The binder covers a largely helical surface of a bacterial NADPH-dependent FMN reductase-like domain-containing protein, where aromatic and aliphatic side chains lie beside a lysine and an arginine. The binder is a nanobody (VHH). All structures and changes in binding described here are predictions, not measurements.

Target sequence: MKILILNASPRRHGTISQAVERFADGANYSHLGDFSDDTQVEIVNVNDLKFSPCRGCMQCRKCGHCCLPEDDAHRVAEKIAACDVLVVAAPVYWGNMPGTLKTLFDRMVYALMSESRLGIPKPLHKGKDAYIITSCTTPFPFNFFCRQTSGLVAALKEILGTSGFKIRGKVVIPGTKAKKGLPAYAGKCAYRLGFSLSI

Starting nanobody: QLQLVESGGGLVQAGGSMRLSCAASGSDDDGAQGWHRQAPGKQRELVAAIFDDFAVYDDSVKGRFTISRDNTKNTVYLQMNSLKVEDTAVYYCARSQSESSSKYYWGQGTQVTVSS

Predicted structure:
Amino acid sequence: MKILILNASPRRHGTISQAVERFADGANYSHLGDFSDDTQVEIVNVNDLKFSPCRGCMQCRKCGHCCLPEDDAHRVAEKIAACDVLVVAAPVYWGNMPGTLKTLFDRMVYALMSESRLGIPKPLHKGKDAYIITSCTTPFPFNFFCRQTSGLVAALKEILGTSGFKIRGKVVIPGTKAKKGLPAYAGKCAYRLGFSLSI
Amino acid sequence: QLQLVESGGGLVQAGGSMRLSCAASGSDDDGAQGWHRQAPGKQRELVAAIFDDFAVYDDSVKGRFTISRDNTKNTVYLQMNSLKVEDTAVYYCARSQSESSSKYYWGQGTQVTVSS
């Protein structure tokens, strides 16, 4: 099983990045002691990527590949094609995902969906699962009622759903005020989702 | 320190059943708990694990083995039914913490031998 995590948090030690690590720990439980399984977790830090924005040329609809010079967007597209599970971790900026993550997705339309000869969209990732990790400013327990993430979740549902991914779970990290640590409840939730994928 | 003690291993004929137990002393968290096995000359492999109320199984034991937890005794069980010769191994219980710790606790192991 190949698990790809796109971490769009700019903060390497922030709560989203910590939750990504908890998800990976849960998924890797089967590796305890020795090497014996094929579960692989790869974390891609989106803010470390170097790529150009989409230019809207639409040539990828004809050739099935982005015509821009090869960059990190092409490499991420290949990783998505190879993965069985996609995890998208992002903070909410202006009611949506960070611009860098959106720009990355805009470059990868050819890798997420295709068109039939009749112009009907065809998803390329049917049978694959997806997960969302995000945060709000609302402290526990009111983070369950937080509406700050609705724009991000709606945008990801469109991208992932049109691509054929089924969203199987979501972690919404509550506000921590001055503390930088991941709340234990949110860490347990992230671990449990990853653990559900081991074996 | 947390200590794990396995029991219940031994010799059994193919098609038989056996229950392994893993008792923990000084337990304090909700980490994953599970059973790993190592056959002679092979790598240790995960057999079954439980976290909270959710259990996962290796495909080779699914439908034959059942992992369960008794929180009042701080004990994890592995019920092994329809045993095969290929199930012969040393079985280790293991526990991890959900708190981002790299700490893992292992039992001493218990031998399970399935004879034809």

Numbering is sequential along each chain and follows no antibody scheme. In the starting model, CDR1 and CDR2 cover target Tyr29 and the stretch from Lys188 to Ile199, while CDR3 and the framework gather mainly around target Tyr29 and Leu32. Each variant is made from, and compared with, the best design so far.

## Ser102→Gln

For binding to the target, Ser102→Gln is predicted to be detrimental. This CDR3 serine has no steady contact with the target, and the variant cannot be placed with confidence, so the contacts do not explain the loss. Serine stays.

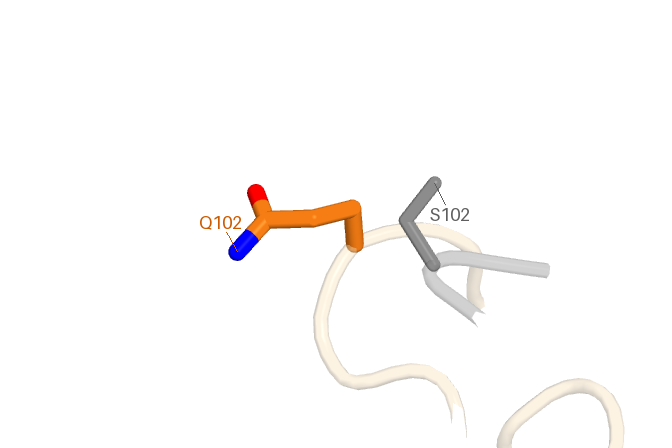
Ser102→Gln, with the old side chain in gray and the new in orange; target residues, blue in the close-ups, are too distant to appear here. In every panel, a dashed line is a polar contact in that particular model; some don't hold up in repeat predictions, and the text doesn't count them.

## Gln33→Asp

Gln33→Asp is a predicted loss for binding. The CDR1 glutamine only grazes target Tyr29, and the variant has no reliable bound structure. A negative charge beside an aromatic patch may be costly to strip of water, and glutamine is kept.

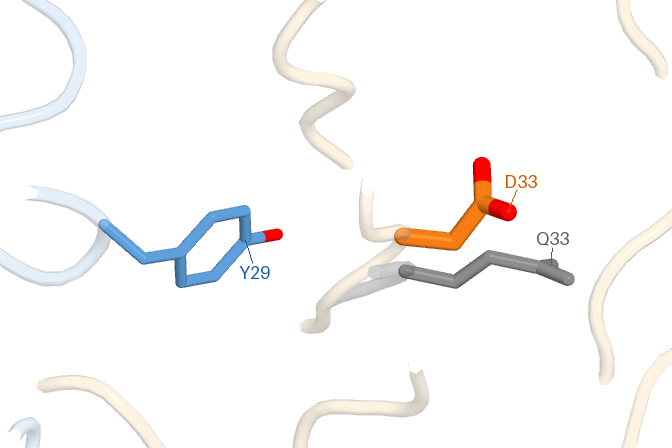
Gln33→Asp beside target Tyr29.

## Ala32→Val

Once Ala32→Val is introduced, the modelled interaction weakens sharply. This CDR1 alanine nestles against target Tyr29, Tyr191 and Phe195, whereas valine gives no convincing complex. The three rings probably leave too little room for two extra methyl groups. Alanine stays.

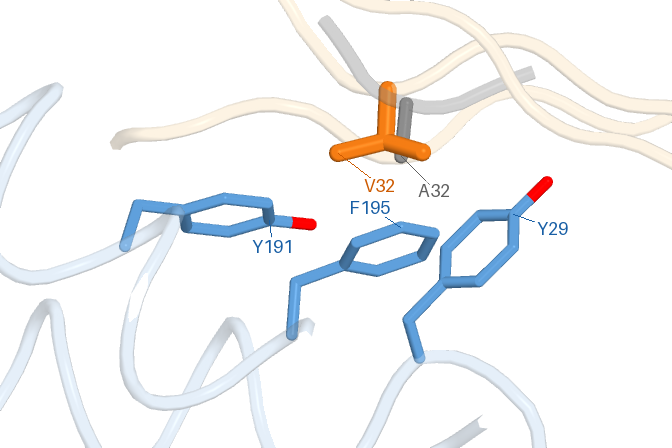
Ala32→Val with target Tyr29, Tyr191 and Phe195.

## Tyr104→Asn

With Tyr104→Asn, the binder is expected to bind the target less avidly. The CDR3 tyrosine rests on target Leu32, and its replacement leaves the binding mode uncertain. A short, polar amide is plausibly a poor partner for leucine, and the mutation is dropped.

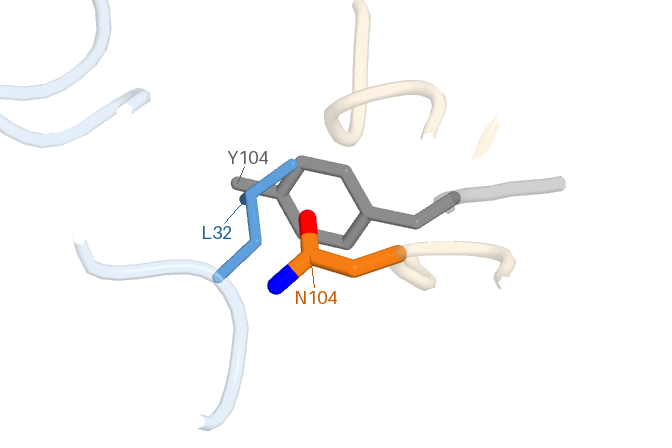
Tyr104→Asn beside target Leu32.

## Ala94→Val

For predicted binding, Ala94→Val is about neutral. Both residues at this CDR3 position make a backbone hydrogen bond to target Tyr29. Valine adds packing against target Tyr29 and Leu32, but framework Gln43 loses its contact with target Phe35. These changes may offset each other, and alanine is retained.

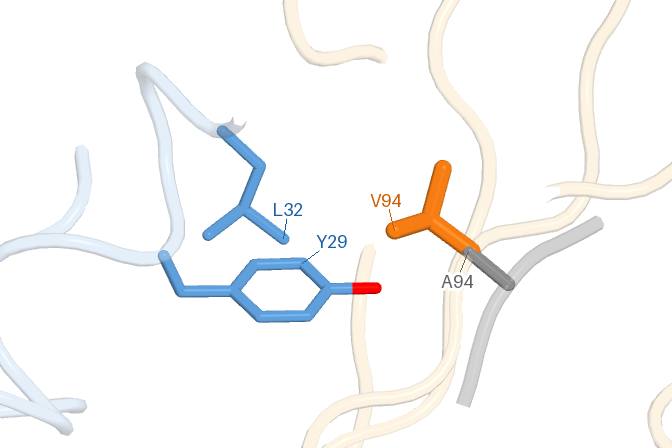
Ala94→Val with target Tyr29 and Leu32.

## Asp52→Ala

Asp52→Ala is a computed loss for binding. Asp52, in CDR2, lies against target Lys188, and no dependable arrangement emerges with alanine. The carboxylate probably complements the positive charge on this part of the target, which a methyl group cannot do. Aspartate stays.

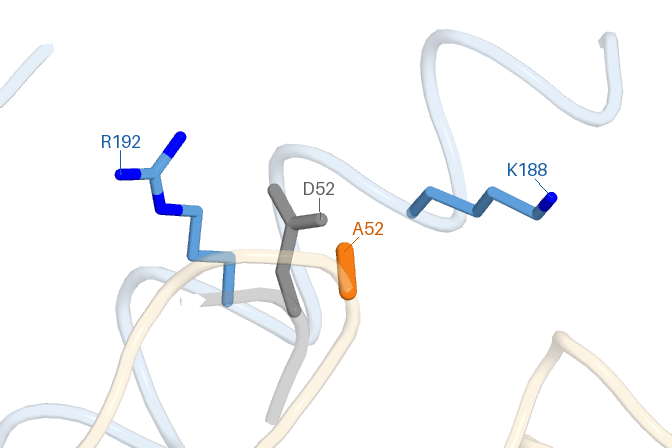
Asp52→Ala with target Lys188 and Arg192.

## Ser100→Met

Once Ser100→Met is introduced, the predicted interaction weakens. This CDR3 serine touches target Arg22, but the variant is modelled too uncertainly to assign contacts. A long, flexible, nonpolar side chain may be ill suited to this polar edge of the site. The starting design remains the best so far.

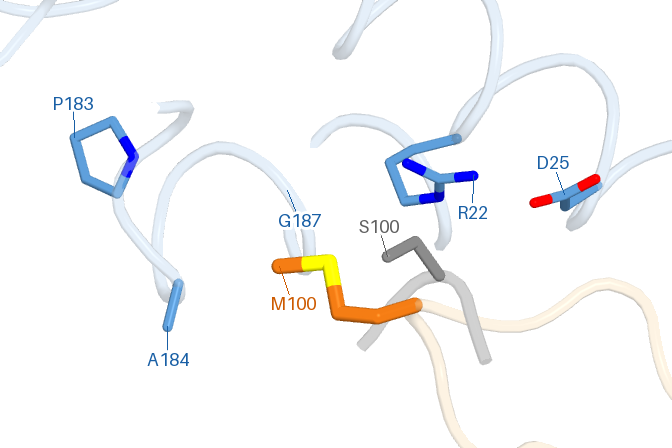
Ser100→Met with target Arg22, Asp25, Pro183, Ala184 and Gly187.

## Val56→Tyr

With Val56→Tyr, the binder is predicted to bind far less avidly. Val56, in CDR2, makes nonpolar contacts with target Phe195 and Ile199, and the tyrosine variant finds no well-defined fit. The phenol ring is probably too bulky for the space, and valine is kept.

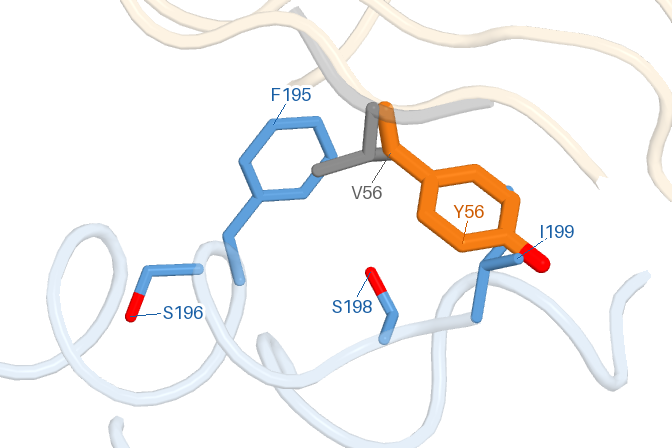
Val56→Tyr laid onto the earlier design's pose, with target Phe195, Ser196, Ser198 and Ile199.

## Phe54→Val

For binding to the target, Phe54→Val is computed to be beneficial. Valine at this CDR2 position touches the same target residues as phenylalanine: Arg192, Phe195 and Ser196. Nearby, binder Val56 gains a contact with target Ser196, while framework Gln43 parts from target Phe35. The smaller side chain may let CDR2 settle closer to the helix. This variant becomes the best design so far.

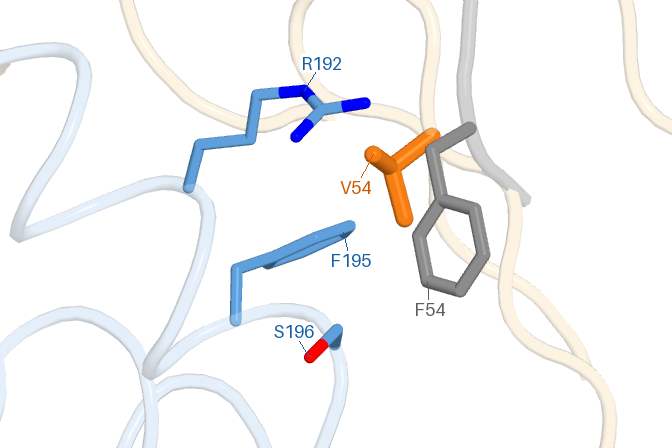
Phe54→Val with target Arg192, Phe195 and Ser196.

## Val56→Gln

Val56→Gln is a large loss for predicted binding. Binder Val56 now sits against target Phe195 and Ser196, and glutamine yields no trustworthy complex. Glutamine and tyrosine are both longer and more polar than valine, which suggests that this position needs a compact, nonpolar group. Valine stays.

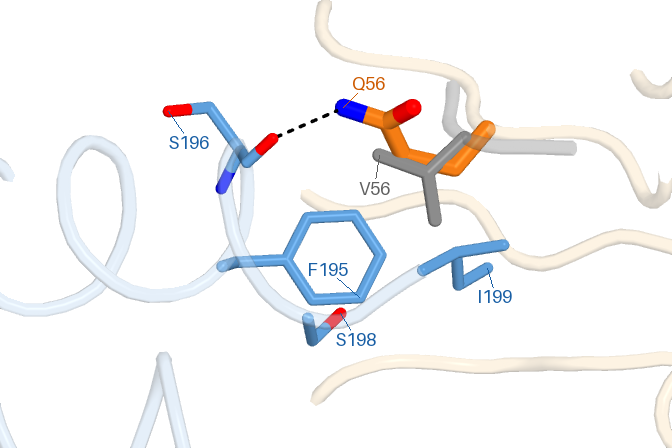
Val56→Gln with target Phe195, Ser196, Ser198 and Ile199.

## Ala32→Ile

Once Ala32→Ile is introduced, the computed interaction weakens greatly. Alanine still meets target Tyr29, Tyr191 and Phe195, while the isoleucine variant cannot be reliably positioned. As with valine, added hydrophobic surface apparently fails to compensate for crowding, and the mutation is discarded.

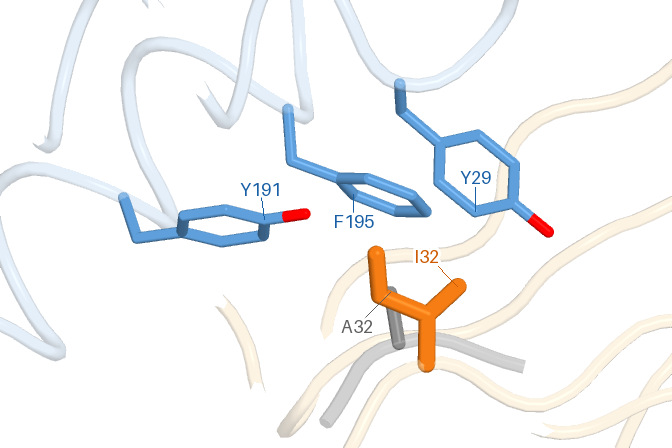
Ala32→Ile with target Tyr29, Tyr191 and Phe195.

## Ala32→Trp

With Ala32→Trp, the binder is expected to bind much less avidly. An indole could in principle stack with the three target rings around the alanine, but no credible bound arrangement appears. Branched and aromatic replacements fare alike, pointing to size as the likely limit. Alanine is again retained.

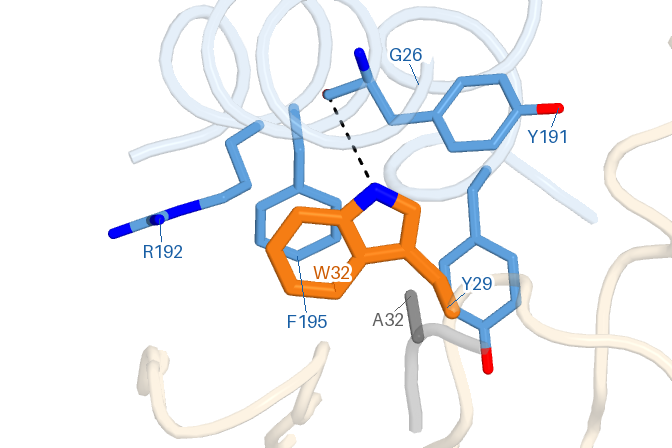
Ala32→Trp with target Gly26, Tyr29, Tyr191, Arg192 and Phe195.

## Ser100→Pro

For modelled binding, Ser100→Pro is beneficial. In the best design so far, Ser100 no longer has a steady target contact, and proline makes none either. Neighboring binder Ser101 even loses its hydrogen bond and packing with target Asp25, so the contacts do not account for the gain. Proline restricts the backbone as methionine does not, and may favor a useful CDR3 conformation. It is carried forward with Val54.

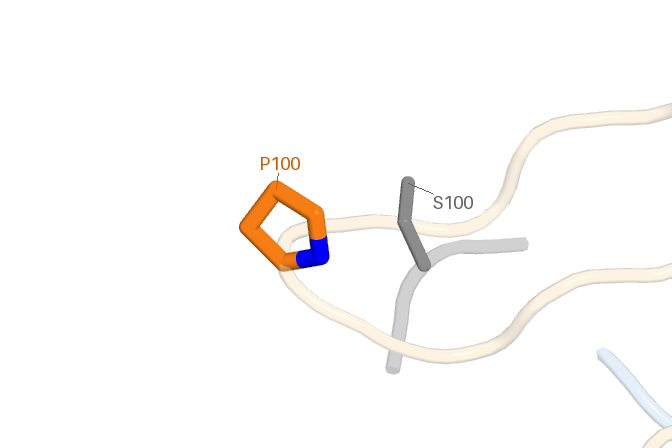
Ser100→Pro, with the old binder laid onto the new pose and no target residue near enough to draw.

## Tyr104→Leu

Tyr104→Leu is a large predicted gain for binding. Where tyrosine packs only against target Leu32, leucine reaches both Leu32 and Tyr29. Since the similarly sized asparagine is unfavorable, the benefit probably depends on nonpolar character and shape as well as on reduced bulk.

The surrounding interface also shifts. Framework His36 gains contact with target Gly33, framework Leu46 forms a backbone hydrogen bond to target Asp34, and binder Ser101 recovers its hydrogen bond to target Asp25. In exchange, binder Ala32 loses contact with target Tyr191, and binder Gly34 and Ala94 lose their backbone hydrogen bonds to target Tyr29. Leucine may therefore also help by letting the nanobody reseat itself. It joins Val54 and Pro100 in the best design so far.

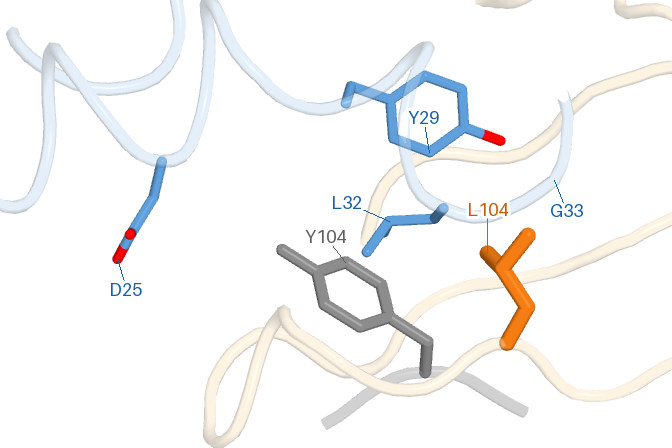
Tyr104→Leu with target Asp25, Tyr29, Leu32 and Gly33.

## Tyr57→Phe

Once Tyr57→Phe is introduced, the predicted interaction persists essentially unaltered. Either ring at this CDR2 position only brushes target Ile199, so the hydroxyl appears to contribute little. Tyrosine stays.

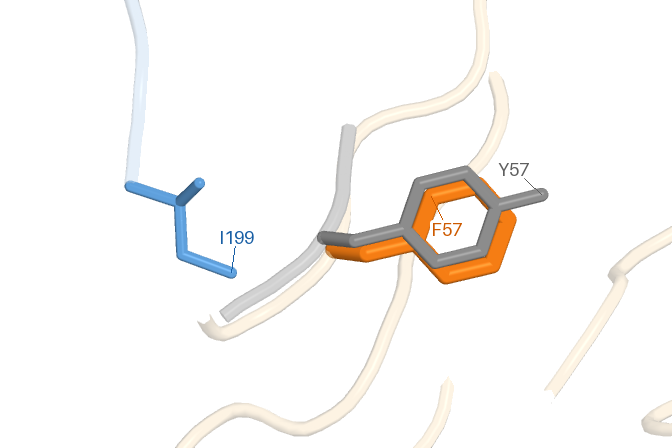
Tyr57→Phe beside target Ile199.

## Phe51→Tyr

With Phe51→Tyr, the binder is expected to bind much as before. Both rings at this CDR2 position lie against target Lys188, Tyr191, Arg192 and Phe195. The shared ring probably supplies the packing, with the hydroxyl merely tolerated. Phenylalanine is kept.

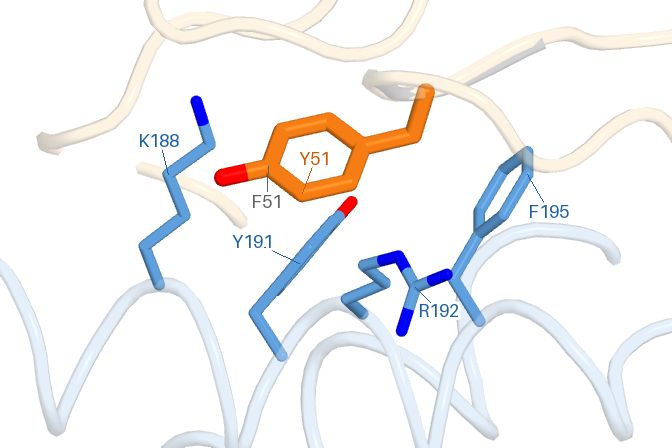
Phe51→Tyr with target Lys188, Tyr191, Arg192 and Phe195.

## The final design

The best design overall carries Phe54→Val + Ser100→Pro + Tyr104→Leu. It is predicted to bind far better than the starting nanobody, and its interface is modelled with confidence.

Final nanobody: QLQLVESGGGLVQAGGSMRLSCAASGSDDDGAQGWHRQAPGKQRELVAAIFDDVAVYDDSVKGRFTISRDNTKNTVYLQMNSLKVEDTAVYYCARSQSEPSSKLYWGQGTQVTVSS

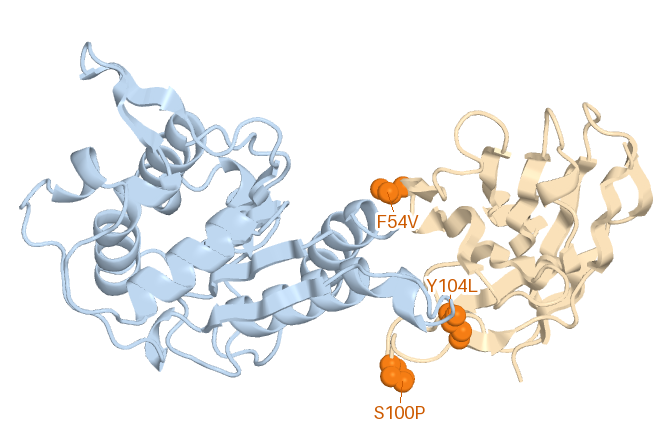
The final complex, with the target in pale blue, the binder in pale orange and the side chains that differ from the start as orange spheres.

## What the target favors

The predictions favor compact, nonpolar side chains against target Tyr29, Leu32 and Phe195. Binder Ala32 and Ala49 each touch both Tyr29 and Phe195, Val54 and Val56 cover Phe195 and Ser196, and Leu104 spans Tyr29 and Leu32. Framework Leu46 extends this surface, although neither it nor Ala49 is varied. Binder position 51 takes either phenylalanine or tyrosine along the helix.

Around this core, the final model pairs binder Asp30 with target Lys188, and binder Asp52 with target Lys188 and Arg192, in salt bridges, while binder Ser101 hydrogen-bonds to target Asp25. Proline is favored at binder position 100 despite having no steady contact.

The predictions weigh most heavily against enlarging binder Ala32 or putting a longer, more polar residue at 56. They also disfavor alanine in place of the acid at 52, asparagine at 104, aspartate at 33, methionine at 100 and glutamine at 102.